Designing a minibinder against a Bacillota DNA topoisomerase

The target is a DNA topoisomerase from Bacillota, possibly a single domain of it.

Target sequence: MQDVEKASETIEKVNVPDEVSDVVCDKCGAMMVYKMGRFGKFLACPNFPECRNTKAIVEKINVPCPKCGAALIKRKTKRGKVFYGCEKYPECDFVSWDMPSGENCPKCGAIMVNKVGPRGKYVACSNKDCGYIERSVKKGTENDVEK

Starting minibinder sequence: SPFRERIVDAVEEALETTPAGPEQGWRLLETARASASVFAAVRDRVRRLAEEKDNPYAVEFLEHLEDLS

Here is the predicted structure of the unmutated complex.
Amino acid sequence: MQDVEKASETIEKVNVPDEVSDVVCDKCGAMMVYKMGRFGKFLACPNFPECRNTKAIVEKINVPCPKCGAALIKRKTKRGKVFYGCEKYPECDFVSWDMPSGENCPKCGAIMVNKVGPRGKYVACSNKDCGYIERSVKKGTENDVEK
Amino acid sequence: SPFRERIVDAVEEALETTPAGPEQGWRLLETARASASVFAAVRDRVRRLAEEKDNPYAVEFLEHLEDLS
């Protein structure tokens, strides 16, 4: 059965209530609800289609955008791969697979990023042509794999 | 085909100038879905962008394209 086809009458409208968020729609005042879209979870106004407002779900992280200084947003692709983008997109188009560490590479000046390898966490240059890796480990982050 | 090349170039340009522009990419994809060869060319170009630019937005778009096929 195509699940909700029988509910084309009244029952379908109450079968799968969307999870309500604590975000207020800035266009109509309703509490926005979580929806799953092509690019992952997002917020939508429940008054669709009369109100078509949507918002991205923002999970800010404690590291500023290395390009413009604004907040970075943790996001996921459809298949769950994590990445980080600037909150001021599209005006700032910074995006990275890895979380910036907050440092710049001493060798080439590019941003440094946090990585996870077979031996645990480490910090490396984001410039693939440079290849610099921070060998001096901070206690408790990169040391747990070598020993 | 010159038509196919123009569509592929437009998708690439949209993704390069707006890396997180999946909505614009979707509009161009609607045009491309009329032809399997155009769709394949768009997917190949997006895959190349994801590899060359290390661009999460291109990878995200590629994931959606692959799910459509």

All structures and effects on binding described here were predicted by computation, and none was measured.

The first design made the change E60I in helix 4 of the binder. E60 had lain against the target's F39 and T77 and formed a salt bridge with its R75. The design ranked worse than the starting sequence, which remained the baseline. No reliable bound arrangement emerged for it. Isoleucine offers a hydrophobic surface but cannot pair with arginine, so the loss of the charge was a likely cause.

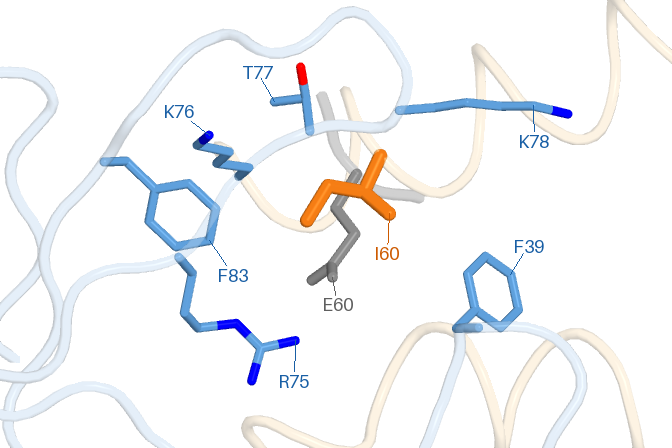
E60I near target F39, R75, T77 and F83, with the old side chain in gray, the new one in orange and target residues in blue. Only one of the repeated predictions is pictured each time, with dashes for its possible hydrogen bonds; the discussion ignores those that don't recur across predictions.

H64W enlarged a ring one turn farther along the same helix. The histidine had hydrogen-bonded to the backbone of target R38 and touched target F39 and K78. This design also ranked worse and was dropped. Its position on the target was uncertain, so its contacts could not be read. The bulky indole may have fitted poorly between the two basic side chains.

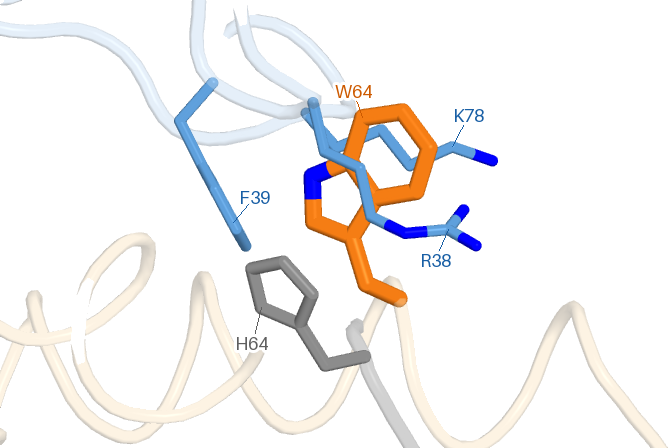
H64W beside target R38, F39 and K78.

Next, E63K reversed a charge in helix 4. E63 had made hydrogen bonds to target T77 and to the backbone of K78 and R79, while resting against T77 and R79. The result ranked below the baseline, with no dependable model of the complex. A carboxylate can accept hydrogen bonds from backbone amides, whereas lysine cannot, and the new positive charge was probably unwelcome on this basic loop.

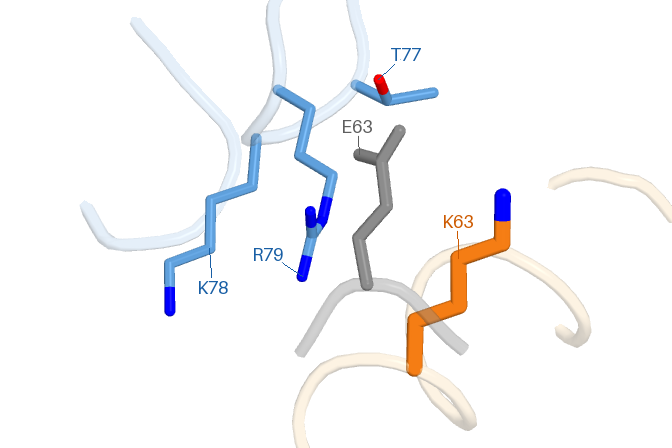
E63K at the target's T77, K78 and R79.

E16M changed a helix 1 residue that had no consistent contact with the target. The design ranked better and became the baseline. M16 only grazed target Y89 and P90, but the neighboring binder loop gained contacts: P19 met target I73 and made a backbone hydrogen bond to R75, and A20 reached target A56. Binder E63 lost its packing against T77. The benefit may have been indirect, with the uncharged methionine letting the loop settle against the target.

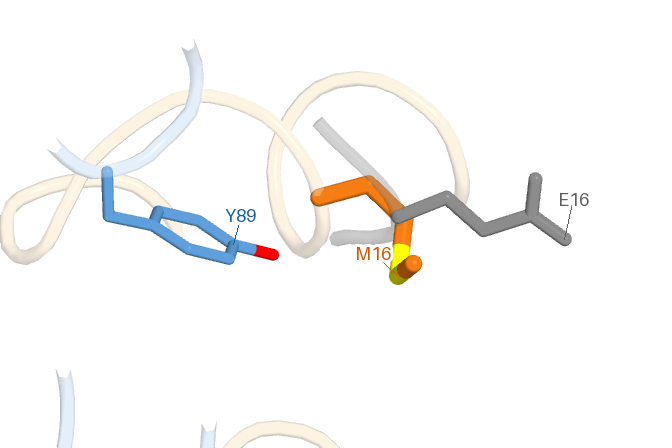
E16M near target Y89, with the old binder laid onto the new pose.

E63Y, H64Y and L68W together placed aromatic rings along the end of helix 4. E63 had been hydrogen-bonded to the target's T77–R79 loop, H64 had touched target R38, F39 and K78, and L68 had just brushed R38. The combination ranked far worse and was discarded. It could not be placed on the target with confidence. No single change could be blamed, although the result agreed with the earlier signs that this patch favored an acid at 63 and disfavored bulk at 64.

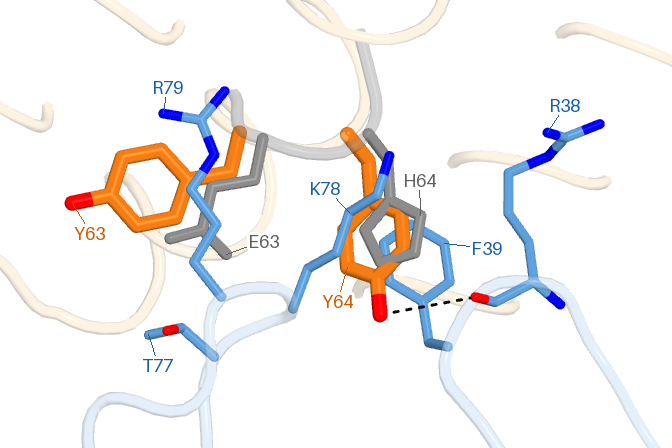
H64Y and E63Y among target R38, F39, T77, K78 and R79.

In helix 2, R27Y replaced an arginine that had made only glancing contact with target F48, R52 and T54. This design ranked far better and took over as the baseline. Y27 lay against target K35, F42, A44 and F48 and hydrogen-bonded to K35. Tyrosine probably suited the site because its ring covered a hydrophobic patch while its hydroxyl met the lysine, and it also removed a positive charge from a basic neighborhood.

Nearby binder residues adjusted as well. E23 left target G37 and the backbone of R38 and F39 for a salt bridge with R75, P22 came against R75, and Q24 hydrogen-bonded to the backbone of target R52.

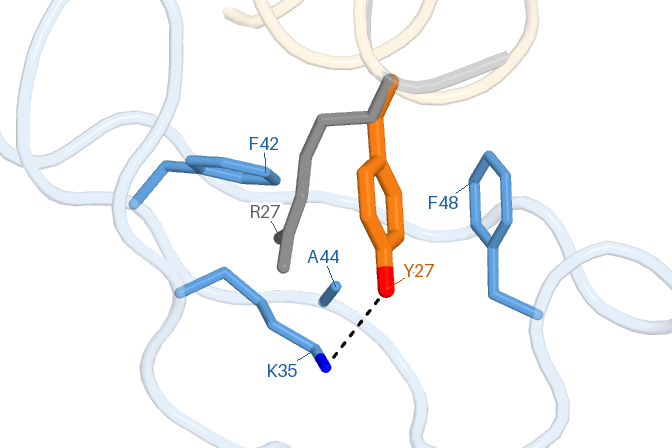
R27Y with target K35, F42, A44 and F48, the old binder laid onto the new pose.

The following design combined P19V, E23A and F61H. Loop residue P19 had rested on target E87 and Y89. E23 had touched target F39, F42 and A56 besides pairing with R75, and F61 in helix 4 had leaned on F39. The design ranked worse, so the baseline stood. The binder shifted, and neither A23 nor H61 kept a steady contact. V19 touched R75 and Y89 and made a backbone hydrogen bond to R75. Binder D54 gained a backbone hydrogen bond to target W97, but A20 came away from target T54, K55 and A56. Losing the salt bridge and the packing around F39 could explain the drop, though the changes were not separated.

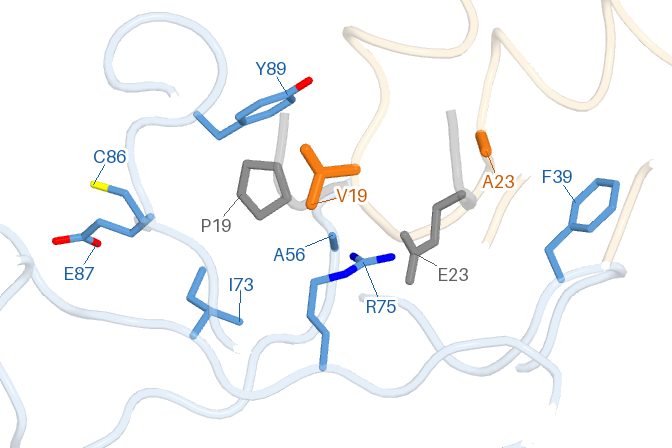
P19V and E23A near target F39, A56, R75, E87 and Y89.

E60D shortened the acid that sat against target F39 and T77 and paired with R75. Compared with the baseline, it ranked worse and was not kept. D60 retained those contacts and even added a hydrogen bond to the backbone of target K78. Elsewhere, however, binder P22 lost its contact with R75 and H64 lost its hydrogen bond to R38. The shorter side chain may have held its partners at the expense of its neighbors. Taken with E60I, this suggested that both the charge and the reach of glutamate mattered.

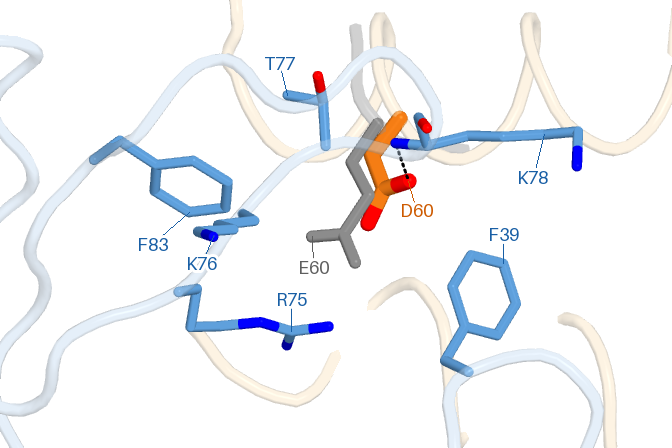
E60D amid target F39, R75, T77 and K78.

P2S, A20S and H64E were then introduced together. P2 had no lasting target contact, A20 had lain on target T54, K55 and A56, and H64 had touched target R38, F39 and K78, with a hydrogen bond to R38. The design ranked better, and all three changes entered the baseline. S2 still made no steady contact. S20 kept the alanine's packing and added hydrogen bonds to T54 and its backbone, while E64 stayed against F39 and formed salt bridges with R38 and K78. A small hydroxyl beside a threonine and an acid between basic residues were both plausible gains, but neither was tested alone.

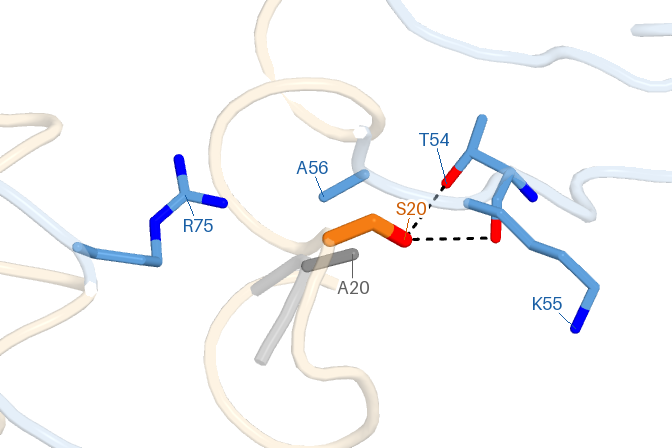
A20S next to target T54, K55, A56 and R75.

L68A trimmed a leucine near the binder's C terminus that had skimmed target R38. The ranking was about the same, and the baseline kept leucine. A68 skimmed R38 too, suggesting that the larger side chain contributed little at this edge.

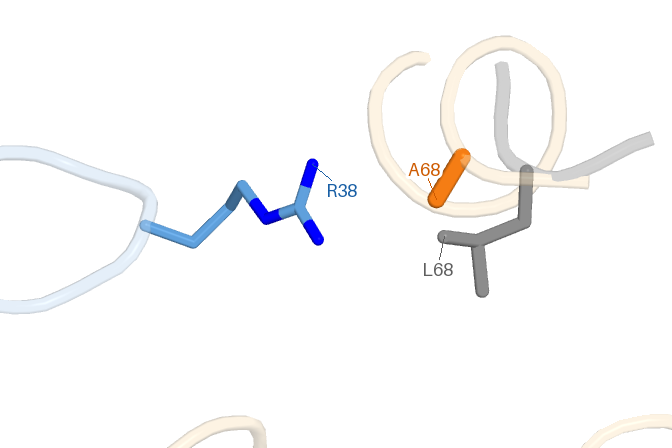
L68A near target R38.

Another design joined L15Y, E63L and E64K. L15 in helix 1 had been in marginal contact with target Y89, E63 had hydrogen-bonded to the target's T77–R79 loop, and E64 had paired with target R38 and K78. It ranked far worse and was set aside. The prediction gave no trustworthy placement. Removing both acids and putting lysine between positive charges probably disrupted the match to this surface, while the role of Y15 remained unknown.

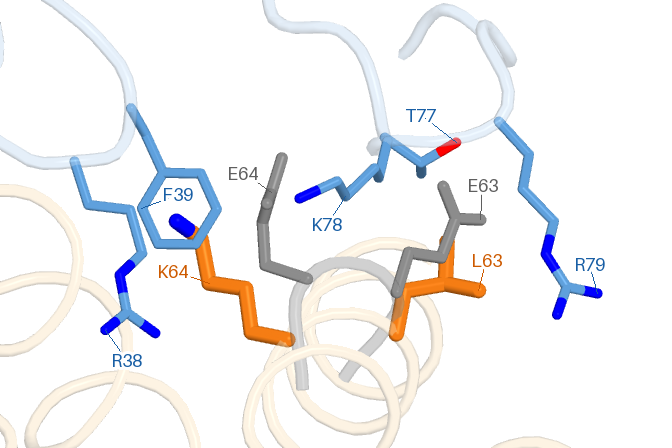
E64K and E63L facing target R38, F39, T77, K78 and R79.

F61L, made alone, replaced the ring that had leaned on target F39. The design ranked far worse than the baseline and was dropped. L61 had no steady target contact, and the binder moved, losing the hydrogen bonds from its P19 to target R75 and from its S20 to target T54. These distant losses suggested that F61 helped set the orientation of the whole binder. Histidine had also lost contact here, so neither a polar ring nor an aliphatic side chain appeared to substitute for phenylalanine.

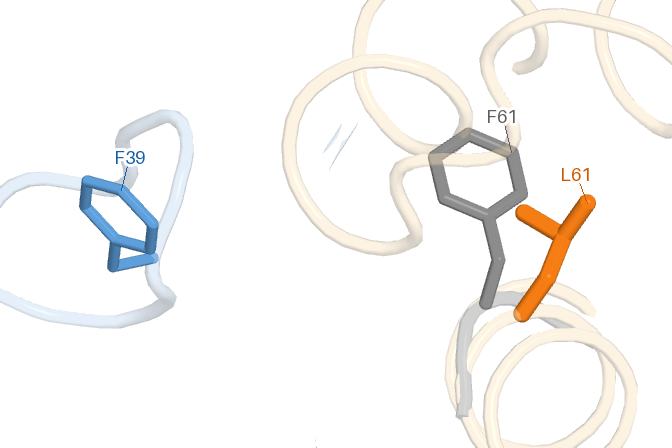
F61L beside target F39.

P19I, Q24R and Y27L altered the loop and helix 2. P19 had touched target E87 and Y89 and made a backbone hydrogen bond to R75. Q24 had hydrogen-bonded to target T54 and the backbone of R52, and Y27 had covered the target's F42, A44 and F48 while bonding to K35. This design ranked far worse, leaving the baseline in place. No convincing complex was obtained. Losing the tyrosine, bringing arginine near R52 and loosening the proline loop could each have contributed.

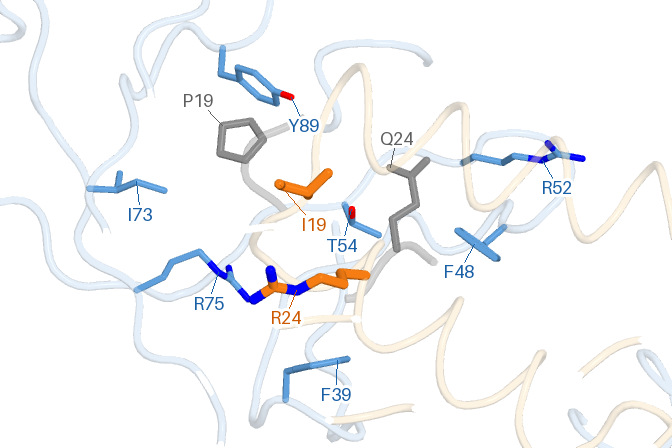
P19I and Q24R near target R52, T54, R75 and Y89, with the variant laid onto the earlier design's pose.

S37D added an acid in helix 3, where the serine had no regular contact with the target. The design ranked level with the baseline and was not adopted. D37 made no steady contact either, so its charge apparently had no partner. A backbone hydrogen bond from binder M16 to target Y89 and the salt bridge from binder D67 to target R79 disappeared without evident cost.

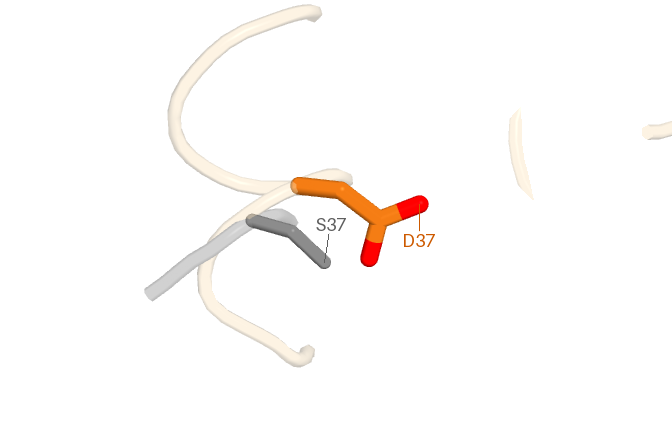
S37D, with no target residue close enough to be drawn.

I7L exchanged one hydrophobic side chain for another at a helix 1 position away from the interface. The ranking hardly moved, and isoleucine stayed. L7 likewise made no steady target contact. The bridge between binder D67 and target R79 was again absent, hinting that it was dispensable.

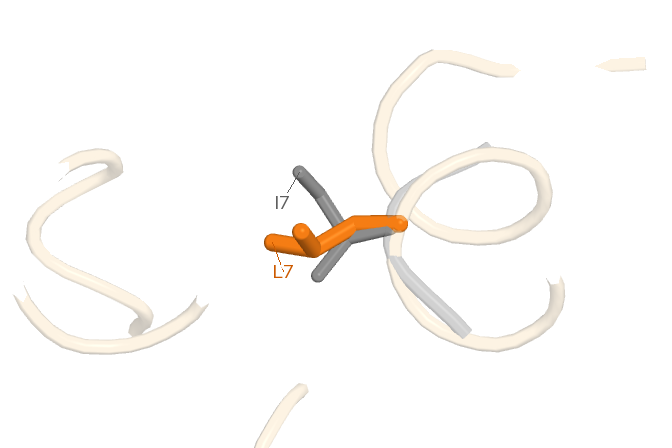
I7L, with no target residue within drawing distance.

E23R reversed the charge of the helix 2 residue that had paired with target R75 and lain against F39, F42 and A56. The design ranked far worse and was rejected. Its bound position could not be established. Arginine would be expected to repel R75 and might crowd the phenylalanines. Because this change stood alone, it supported the importance of E23 more directly than the design containing E23A had.

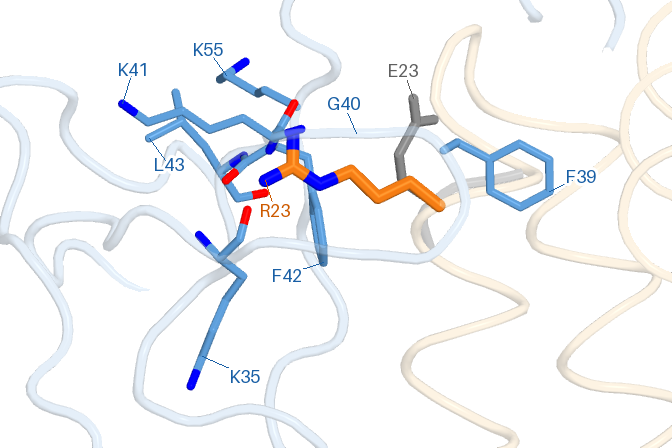
E23R near target K35, F39, F42 and K55, with the variant laid onto the earlier design's pose.

R33G removed a binder loop side chain that had no persistent target contact. It ranked neither clearly better nor worse, and the baseline was retained. G33 made no steady contact, and the loop seemed to tolerate the added flexibility.

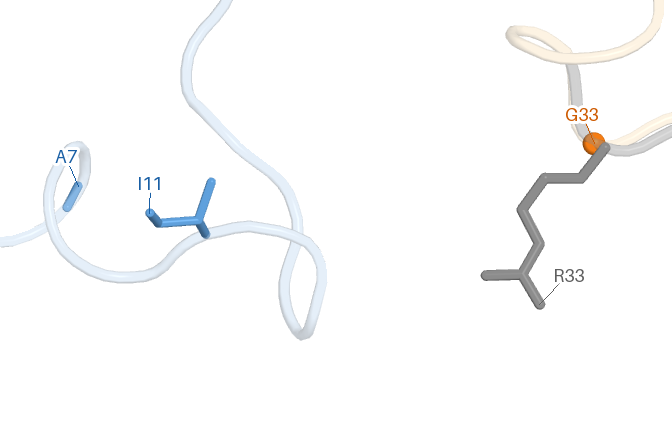
R33G shown with target A7 and I11.

T17V, W26Y and P56F changed three separate helices. T17 had lightly touched target Y89 and P90, W26 had lain against target R38 and F39, and P56 had nestled among target F83, V95 and W97. The combination ranked far worse and was not carried forward. There was no reliable pose to inspect. Phenylalanine may have been too large for the proline's site, or tyrosine may have covered F39 less well, but the individual effects were unresolved.

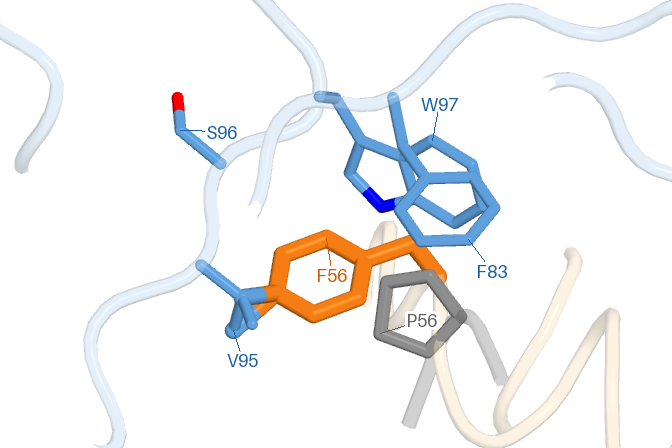
P56F among target F83, V95, S96 and W97.

The best design overall carried P2S, E16M, A20S, R27Y and H64E. It ranked far better than the start, and its interface was predicted with confidence.

Final minibinder sequence: SSFRERIVDAVEEALMTTPSGPEQGWYLLETARASASVFAAVRDRVRRLAEEKDNPYAVEFLEELEDLS

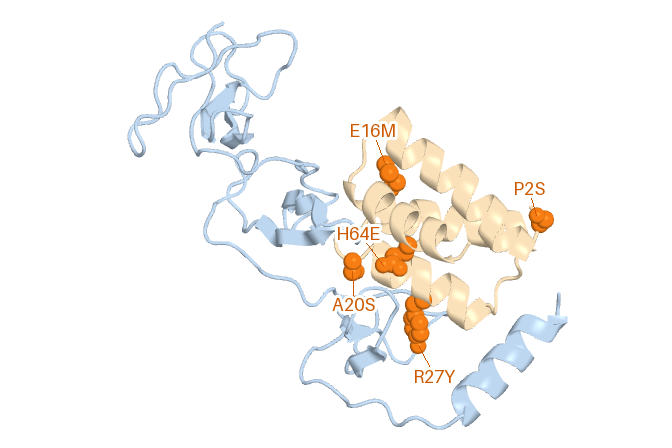
The whole final complex, with the target in pale blue, the binder in pale orange and side chains that differ from the start as orange spheres.

For this target, the predictions favor a binder that meets basic loops with acids and covers the hydrophobic patches between them. Binder E23 and E60 pair with target R75, E63 hydrogen-bonds to the T77–R79 loop, and E64 sits between R38 and K78, although its benefit was seen only in combination. Tyrosine at 27 gave the largest predicted gain, against target K35, F42, A44 and F48, and phenylalanine at 61 is favored against F39.

Methionine is preferred to glutamate at 16. With less direct evidence, the models also support P19 near target Y89, S20 and Q24 as hydrogen-bonding partners for T54, W26 on R38 and F39, and a compact P56 among F83, V95 and W97. The changes tried at binder positions 7, 33, 37 and 68 made little difference. The predictions argue against positive charge at 23 or 63, a shorter or hydrophobic residue at 60, a bulky ring at 64, and giving up the aromatic side chains at 27 and 61.